The starting design was a nanobody that sat with its CDR2 along a strand of the target, a ubiquitin Mut7-C domain-containing protein from Pseudomonadota, and its CDR3 against the neighbouring helices. All structures and binding outcomes here were computed, with no measured affinities behind them.

Target sequence: MRITFKLFATLTDYLPADARRSNQLSLEVSPDAPISQIIEPFGLPPKLVHLVLVNGKYVEPDKRMSTTLSEGDVLAIWPPIAGG

Starting nanobody: QVQLVESGGGLVQAGGSLRLSCAASGRTSSLKNVGWFRQAPGKEREIVGAISLSSGVIYYADSVRGRVTISRDYAQNTVYLQMNSLKPEDTAVYYCAAGTQYNLVGFDLPDAYIYWGQGTQVTVSS

Predicted starting complex, target first:
């Protein structure tokens, strides 16, 4: 299935070069893959994975290992912003 | 400790199709990612697409999106690159590459990969 994956702020450095201007890319994922498995290949520093949103809805850390996505979903990740 | 061998390259007319294979042997259980790269004459090596071996997540570069498909065969430790609707600008040496760690820089960069095949030539004539 296909989803849109977005990384914001300093996390955009972990995107392929052609995805950095839009801060998003399209991914093909298994319908059985939880969020933690989907993001694993990007090598995000754990301390920077602060807000994780599916279609704008926050996903708590303890649910990221079990929450799966649907066709056309948007998965977005924001780092901590206040501490810089 | 890991060897990668590409096959399936050749000469094809524009609009044609090719299927490239990347067969891995050795200590393949440590591999995390497989990437397909290409290098045209006078250009830098660029990402075509990548697959996570742990999650099955697949990325395609915008220049080939909609025209290529990456798949794998677990039993044969082989990753495939199916290329359709080939254009003369797709002419390049195609490499498969594999890495053992998630990178802090990103999977579209050659430095993210430790093992490389020798490459297979793809030539698309008009």
């Amino acid at each position: 299935m296909r989803i849109t994956f977005k990384l914001f702020a300093t996390l955009t450095d972990y995107l392929p070069a052609d995805a950095r201007r839009s801060n998003q890319l399209s991914l093909e994922v298994s319908p059985d893959a939880p969020i933690s498995q989907i993001i694993e290949p990007f090598g995000l520093p754990p301390k920077l994975v602060h807000l994780v949103l599916v279609n704008g809805k926050y996903v708590e850390p303890d649910k990221r290992m079990s929450t799966t996505l649907s066709e056309g979903d948007v998965l977005a990740i924001w780092p901590p912003i206040a501490g810089g | 400790q890991v060897q990668l061998v590409e096959s399936g390259g050749g000469l094809v007319q524009a609009g044609g199709s090719l299927r490239l294979s990347c067969a891995a042997s050795g200590r393949t259980s440590s591999l995390k990612n497989v990437g397909w790269f290409r290098q045209a004459p006078g250009k830098e090596r660029e990402i075509v697409g990548a697959i996570s071996l742990s999650s099955g997540v697949i990325y395609y570069a915008d220049s080939v999106r909609g025209r290529v498909t990456i798949s794998r065969d677990y039993a044969q430790n082989t990753v495939y690159l199916q290329m359709n609707s080939l254009k003369p600008e797709d002419t390049a040496v195609y490499y498969c590459a594999a890495g053992t760690q998630y990178n802090l820089v990103g999977f579209d960069l050659p430095d993210a990969y430790i093992y490389w095949g020798q490459g297979t030539q793809v030539t698309v004539s008009s």

Numbering is sequential along each chain rather than by an antibody scheme, and every swap was in the binder. In CDR2, Ile58 paired its backbone with that of target Glu28, Val57 nestled against target Leu27, Val29 and Ile38, and Tyr59 lay on target Pro16 and Leu25 while hydrogen-bonding to Asp18. In CDR3, Tyr102 hydrogen-bonded to target Glu40, and Leu104 and Phe107 between them covered target Tyr14, Pro16 and Phe42. This was the first baseline, meaning the best design so far, on which the next swaps were made.

The first design changed isoleucine 58 to threonine and asparagine 103 to methionine, and computed binding fell sharply. Ile58 had held the backbone pairing, while Asn103 in CDR3 had only grazed target Phe42 and Gly43. No reliable pose emerged, and neither swap could be blamed alone. Both were dropped.

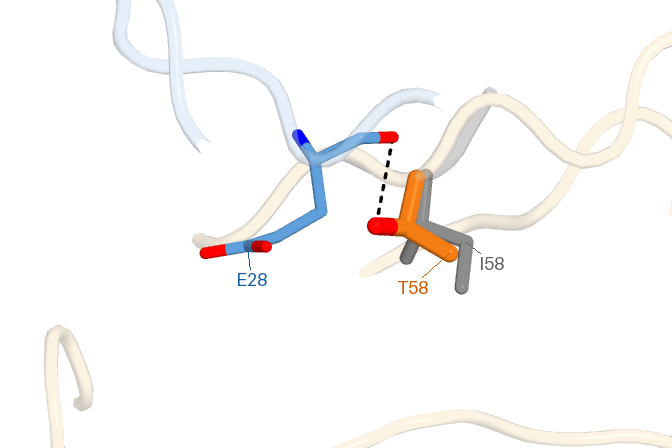
Isoleucine 58 (gray) to threonine (orange), with target Glu28 in blue. These views use one predicted model apiece and draw its polar contacts as dashes; only those that persist from model to model count as bonds in the text.

Swapping glycine 56 to glutamine was predicted to strengthen binding. This CDR2 position only brushed target Glu28 before and after, but binder Ser55 gained a backbone hydrogen bond to target Gln37, and Val57 reached target Pro41. The benefit may therefore have come from how the loop settled. Gln56 joined the baseline.

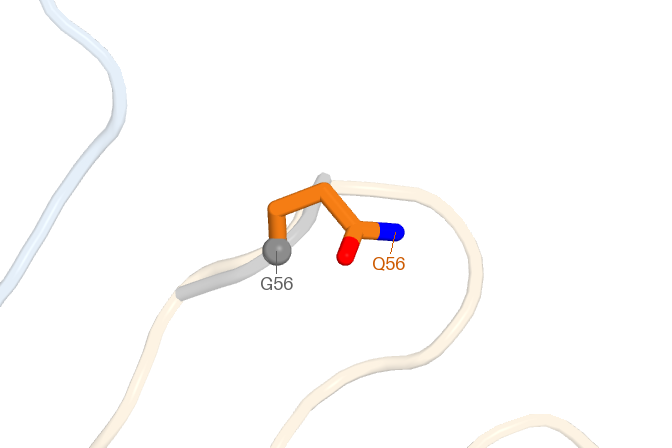
Glycine 56 to glutamine, with no target residue near enough to draw.

A design combining tyrosine 59 to leucine, leucine 104 to isoleucine and phenylalanine 107 to tryptophan was expected to be a weaker binder. Leu59 kept target Leu25 and traded Pro16 for Leu27. Position 104 moved from target Tyr14 to Pro41 and Phe42, which position 107 left for Pro16. Binder Asp108 lost its hydrogen bond to the target Ala17 backbone and came near the like charge of Asp18, a plausible cost of the rearrangement. The baseline stood.

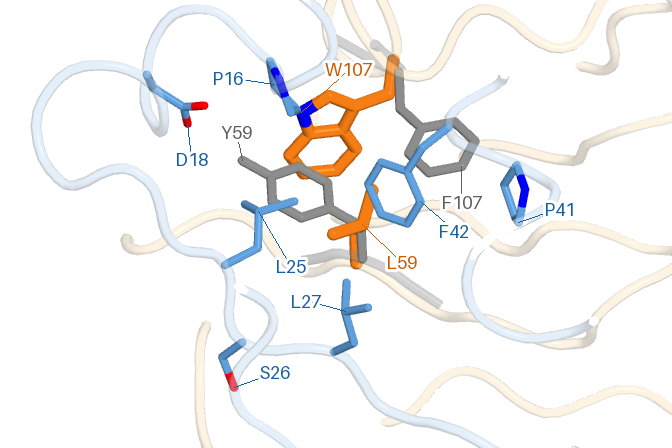
Tyrosine 59 to leucine and phenylalanine 107 to tryptophan, with target Pro16, Asp18, Leu25, Leu27, Pro41 and Phe42.

Changing glutamine 56 to aspartate, tyrosine 102 to serine and asparagine 103 to isoleucine left computed binding about level. Positions 56 and 103 stayed peripheral. Ser102 gave up the tyrosine's hydrogen bond to target Glu40 and its packing against Glu40, Pro41 and Gly43, so the ring seemed dispensable unless the other swaps compensated. None was kept.

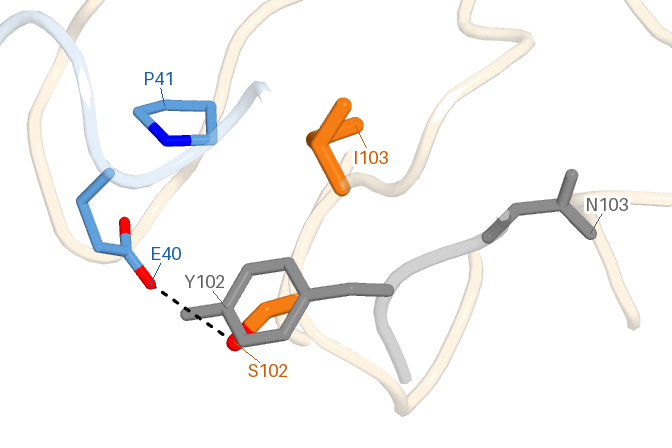
Tyrosine 102 to serine and asparagine 103 to isoleucine, with the old binder overlaid on the new pose beside target Glu40 and Pro41.

With tyrosine 59 to isoleucine, tyrosine 102 to aspartate and aspartate 108 to asparagine, computed binding rose sharply. Where Tyr59 had met target Pro16 and Leu25, Ile59 met Leu25, Leu27 and Phe42, a nonpolar patch suited to an aliphatic side chain. Asp102 and Asn108 made only glancing contact, losing their predecessors' hydrogen bonds. Meanwhile binder Leu104 formed a backbone-to-backbone hydrogen bond with target Pro41, and Val105 settled onto target Tyr14. These gains probably outweighed the losses, though no single swap could be credited. All three entered the baseline.

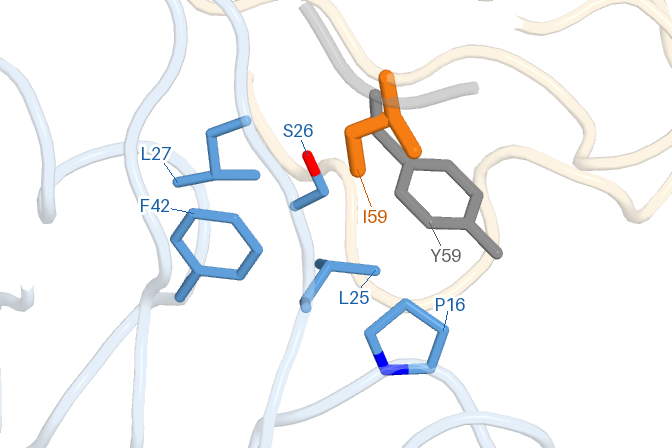
Tyrosine 59 to isoleucine, with target Pro16, Leu25, Ser26, Leu27 and Phe42.

Isoleucine 58 to asparagine was predicted to weaken binding greatly. Ile58 had both paired with the backbone of target Glu28 and rested against that residue, whereas the new design could not be placed with confidence. A polar side chain may have supported this stretch of CDR2 less well. The baseline kept Ile58.

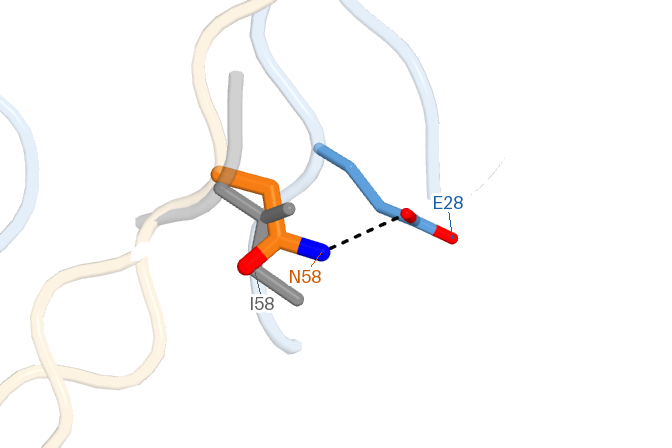
Isoleucine 58 to asparagine, beside target Glu28.

The design with isoleucine 58 to phenylalanine was far inferior by the score. Phe58 retained both contacts with target Glu28, and binder Tyr60 gained a backbone pairing with target Ser26. However, Ser55 lost its packing on target Gln37 and Pro41, and Val57 also left Pro41. The larger ring may have tilted CDR2 away from the helix, and it was not kept.

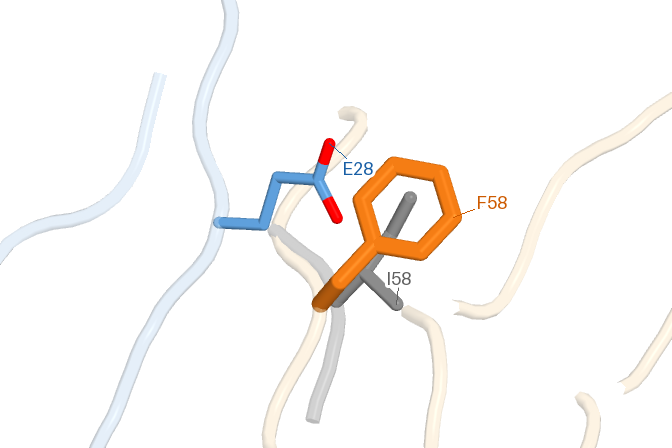
Isoleucine 58 to phenylalanine, beside target Glu28.

Pairing valine 57 to leucine with asparagine 108 to glutamine sent computed binding far down. Val57 had fitted among target Leu27, Ile38 and Pro41, while Asn108 had scarcely reached target Asp18. Leucine may have crowded that hollow, but with two swaps and no dependable pose this remained a guess. The baseline was unchanged.

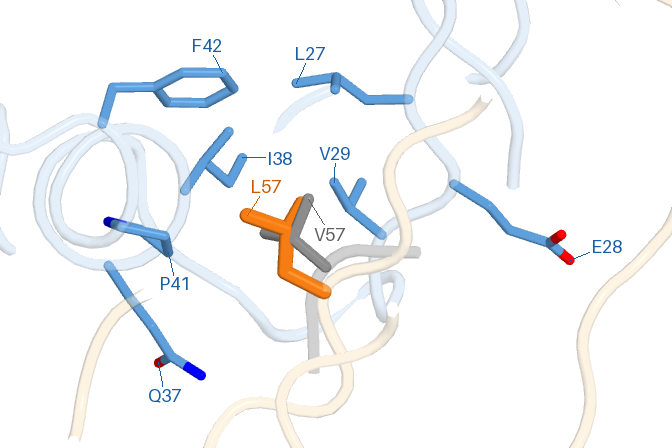
Valine 57 to leucine, with target Leu27, Val29, Gln37, Ile38, Pro41 and Phe42.

Valine 105 to glycine made little difference to predicted binding. The valine's packing against target Tyr14 and Phe42 dwindled to light contact, but binder Leu104 picked up target Phe42, Asp102 target Pro41, and Val57 target Val29. Other residues apparently made up for the missing side chain. Val105 stayed in the baseline.

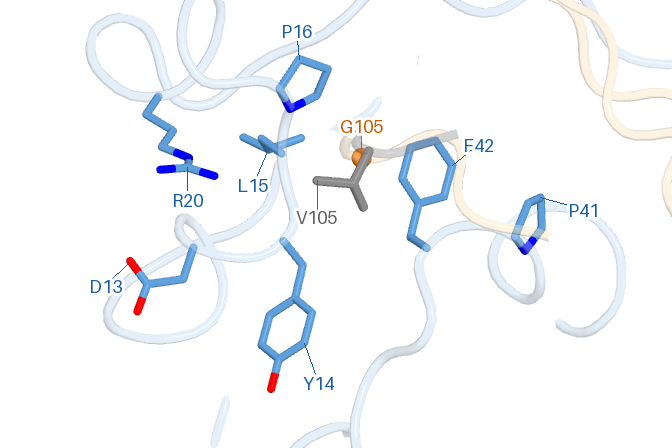
Valine 105 to glycine, with target Tyr14, Leu15, Pro16, Pro41 and Phe42.

The next design took aspartate 102 to glycine, valine 105 to leucine and phenylalanine 107 to arginine, and was expected to be a much weaker binder. Gly102 remained marginal, and Leu105 kept target Phe42 but exchanged Tyr14 for Pro16. Position 107 left target Pro16 to lie on Tyr14 and form a salt bridge with Asp13. Across the interface, binder Ser55, Val57 and Tyr60 lost packing with target Pro41, Leu27 and Glu28, respectively. The new charge pair seemingly could not repay those losses, and the swaps were discarded.

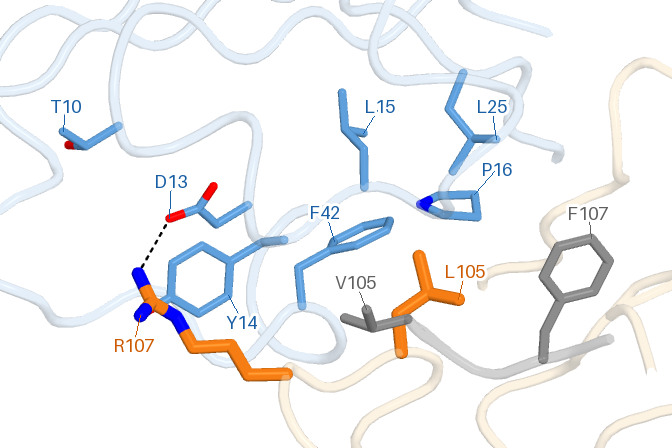
Valine 105 to leucine and phenylalanine 107 to arginine, with target Asp13, Tyr14, Pro16 and Phe42.

After a swap of isoleucine 58 to serine, computed binding dropped steeply. Ser58 preserved the backbone hydrogen bond with target Glu28 but no longer packed against it, suggesting that the pairing alone was not enough. The baseline held.

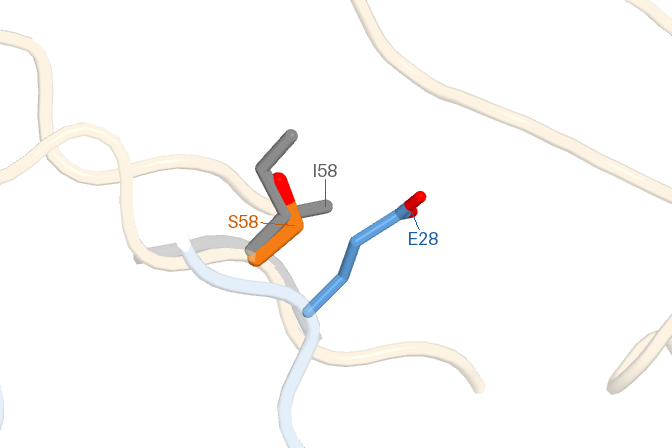
Isoleucine 58 to serine, beside target Glu28.

Changing valine 105 to isoleucine was predicted to weaken binding severely. Ile105 kept target Phe42 but shifted from Tyr14 to Gly43. Binder Ser52 and Ser55 lost their packing on target Pro41, and Ser55 that on Gln37 too. One extra carbon may have been enough to unseat CDR2 from the helix. Valine was retained.

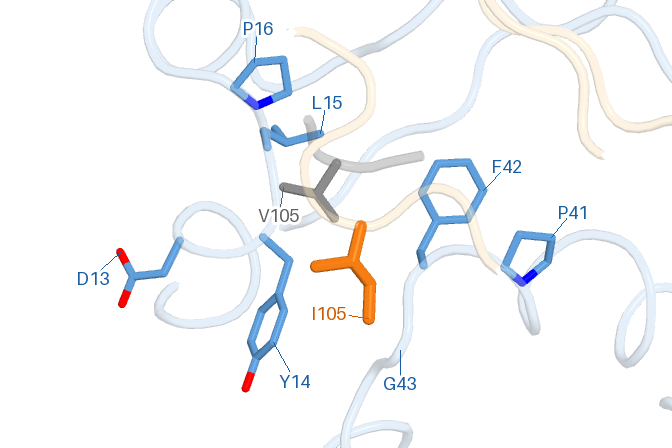
Valine 105 to isoleucine, with target Tyr14, Pro16, Pro41, Phe42 and Gly43.

Asparagine 103 to isoleucine, made alone, was far inferior by the score. Both side chains merely skimmed target Pro41, so the contacts did not explain the result. The same swap had been tolerated alongside others on an earlier baseline, which suggested that context mattered. It was not carried forward.

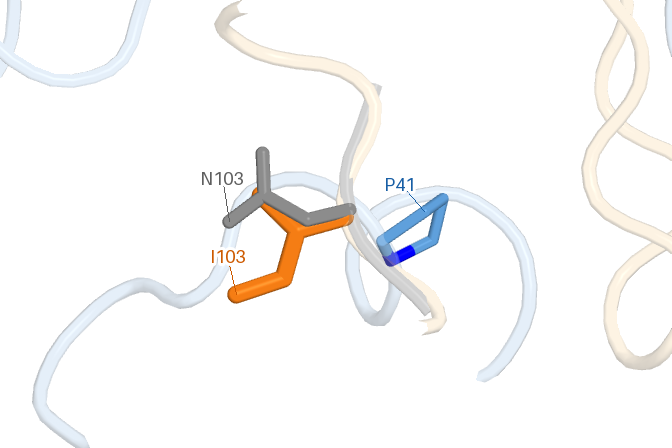
Asparagine 103 to isoleucine, beside target Pro41.

Threonine 100 to serine with glycine 106 to leucine was superior by the score. Neither CDR3 position had a consistent target contact before or after. An effect on loop shape was possible, since replacing glycine restricts the backbone, but the contacts offered no explanation. Both swaps joined the baseline.

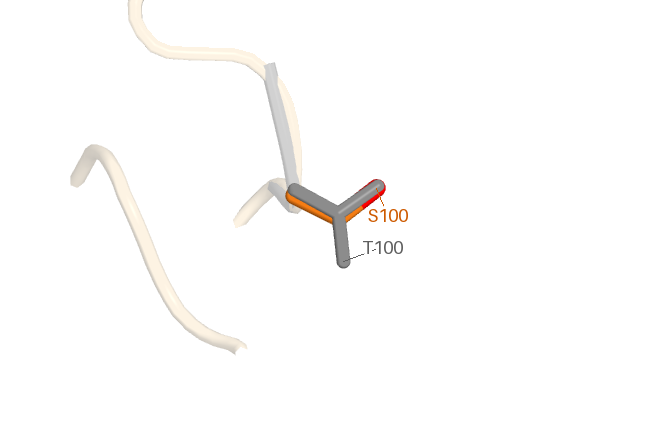
Threonine 100 to serine, with no target residue near enough to draw.

With isoleucine 58 to glycine, the nanobody was expected to be a far weaker binder. No trustworthy pose was found. Glycine removed the side chain that had rested on target Glu28 and probably loosened the backbone that paired with it. The baseline remained as it was.

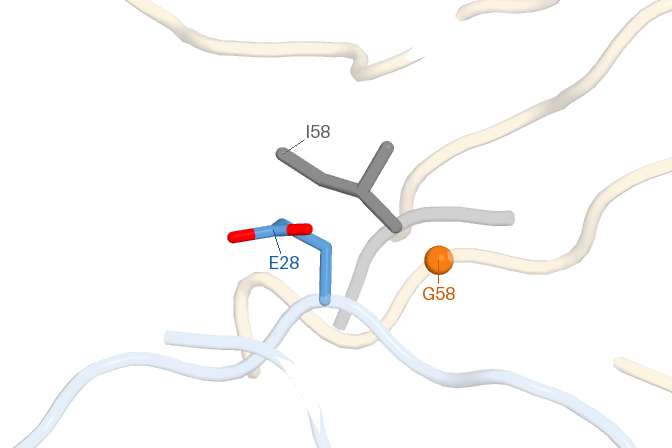
Isoleucine 58 to glycine, beside target Glu28.

Swapping isoleucine 59 to tyrosine and asparagine 103 to tryptophan brought computed binding down heavily. Tyr59 regained target Pro16 and the hydrogen bond to Asp18, but gave up Leu27 and Phe42. Trp103 pressed on target Pro41 and Gly43, where asparagine had made little contact, while binder Ser52 and Ser55 lost packing on target Pro41 and Gln37, respectively. Either swap could have been responsible, and neither was kept.

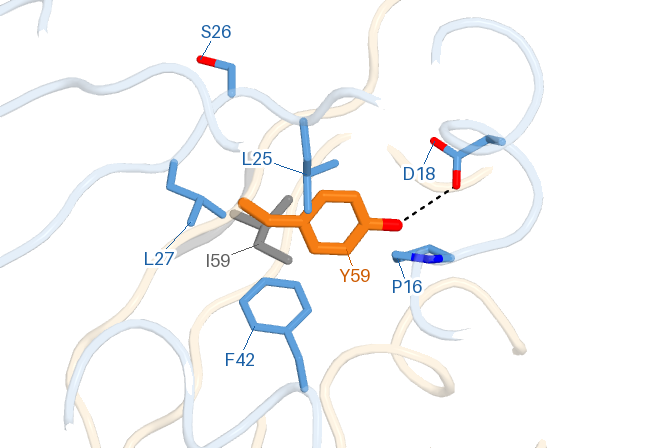
Isoleucine 59 to tyrosine, with target Pro16, Asp18, Leu25, Leu27 and Phe42.

The best design overall carried Gln56, Ile59, Ser100, Asp102, Leu106 and Asn108. It was predicted to bind far more strongly than the start, with a confidently modelled interface.

Final nanobody: QVQLVESGGGLVQAGGSLRLSCAASGRTSSLKNVGWFRQAPGKEREIVGAISLSSQVIIYADSVRGRVTISRDYAQNTVYLQMNSLKPEDTAVYYCAAGSQDNLVLFNLPDAYIYWGQGTQVTVSS

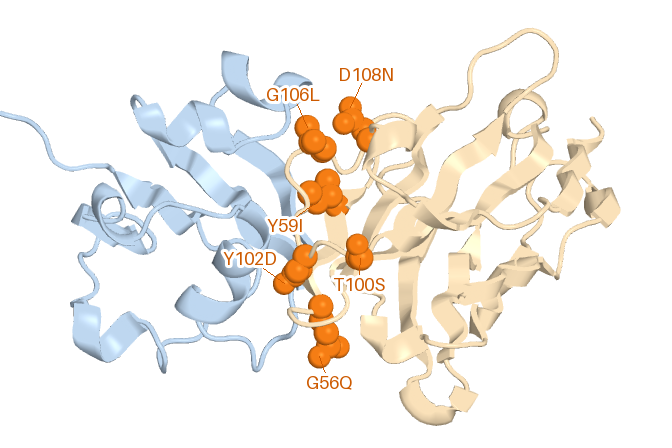
The final complex, with the target pale blue, the binder pale orange and the side chains that differ from the start as orange spheres.

The predictions favored a binder anchored by backbone pairings from Ile58 to target Glu28 and from Leu104 to target Pro41, with compact nonpolar side chains between them. Position 58 wanted isoleucine: asparagine, serine, glycine and phenylalanine each sharply lowered computed binding. The preferred arrangement set Val57 against target Leu27, Ile38 and Pro41, and Ile59 against target Leu25, Leu27 and Phe42, although neither position was varied alone. Small serines at 52 and 55 lay against the target helix around Gln37 and Pro41, and several poorly scoring designs lost packing there.

In CDR3, the favored design placed Val105 on target Tyr14 and Phe42 and Phe107 on target Pro16. Position 105 tolerated glycine but not isoleucine, and position 102 needed no ring, accepting aspartate even near target Glu40. The predictions argued against enlarging position 105, putting bulky hydrophobic residues at 103 in this loop, and trading nonpolar packing for a peripheral hydrogen bond or salt bridge.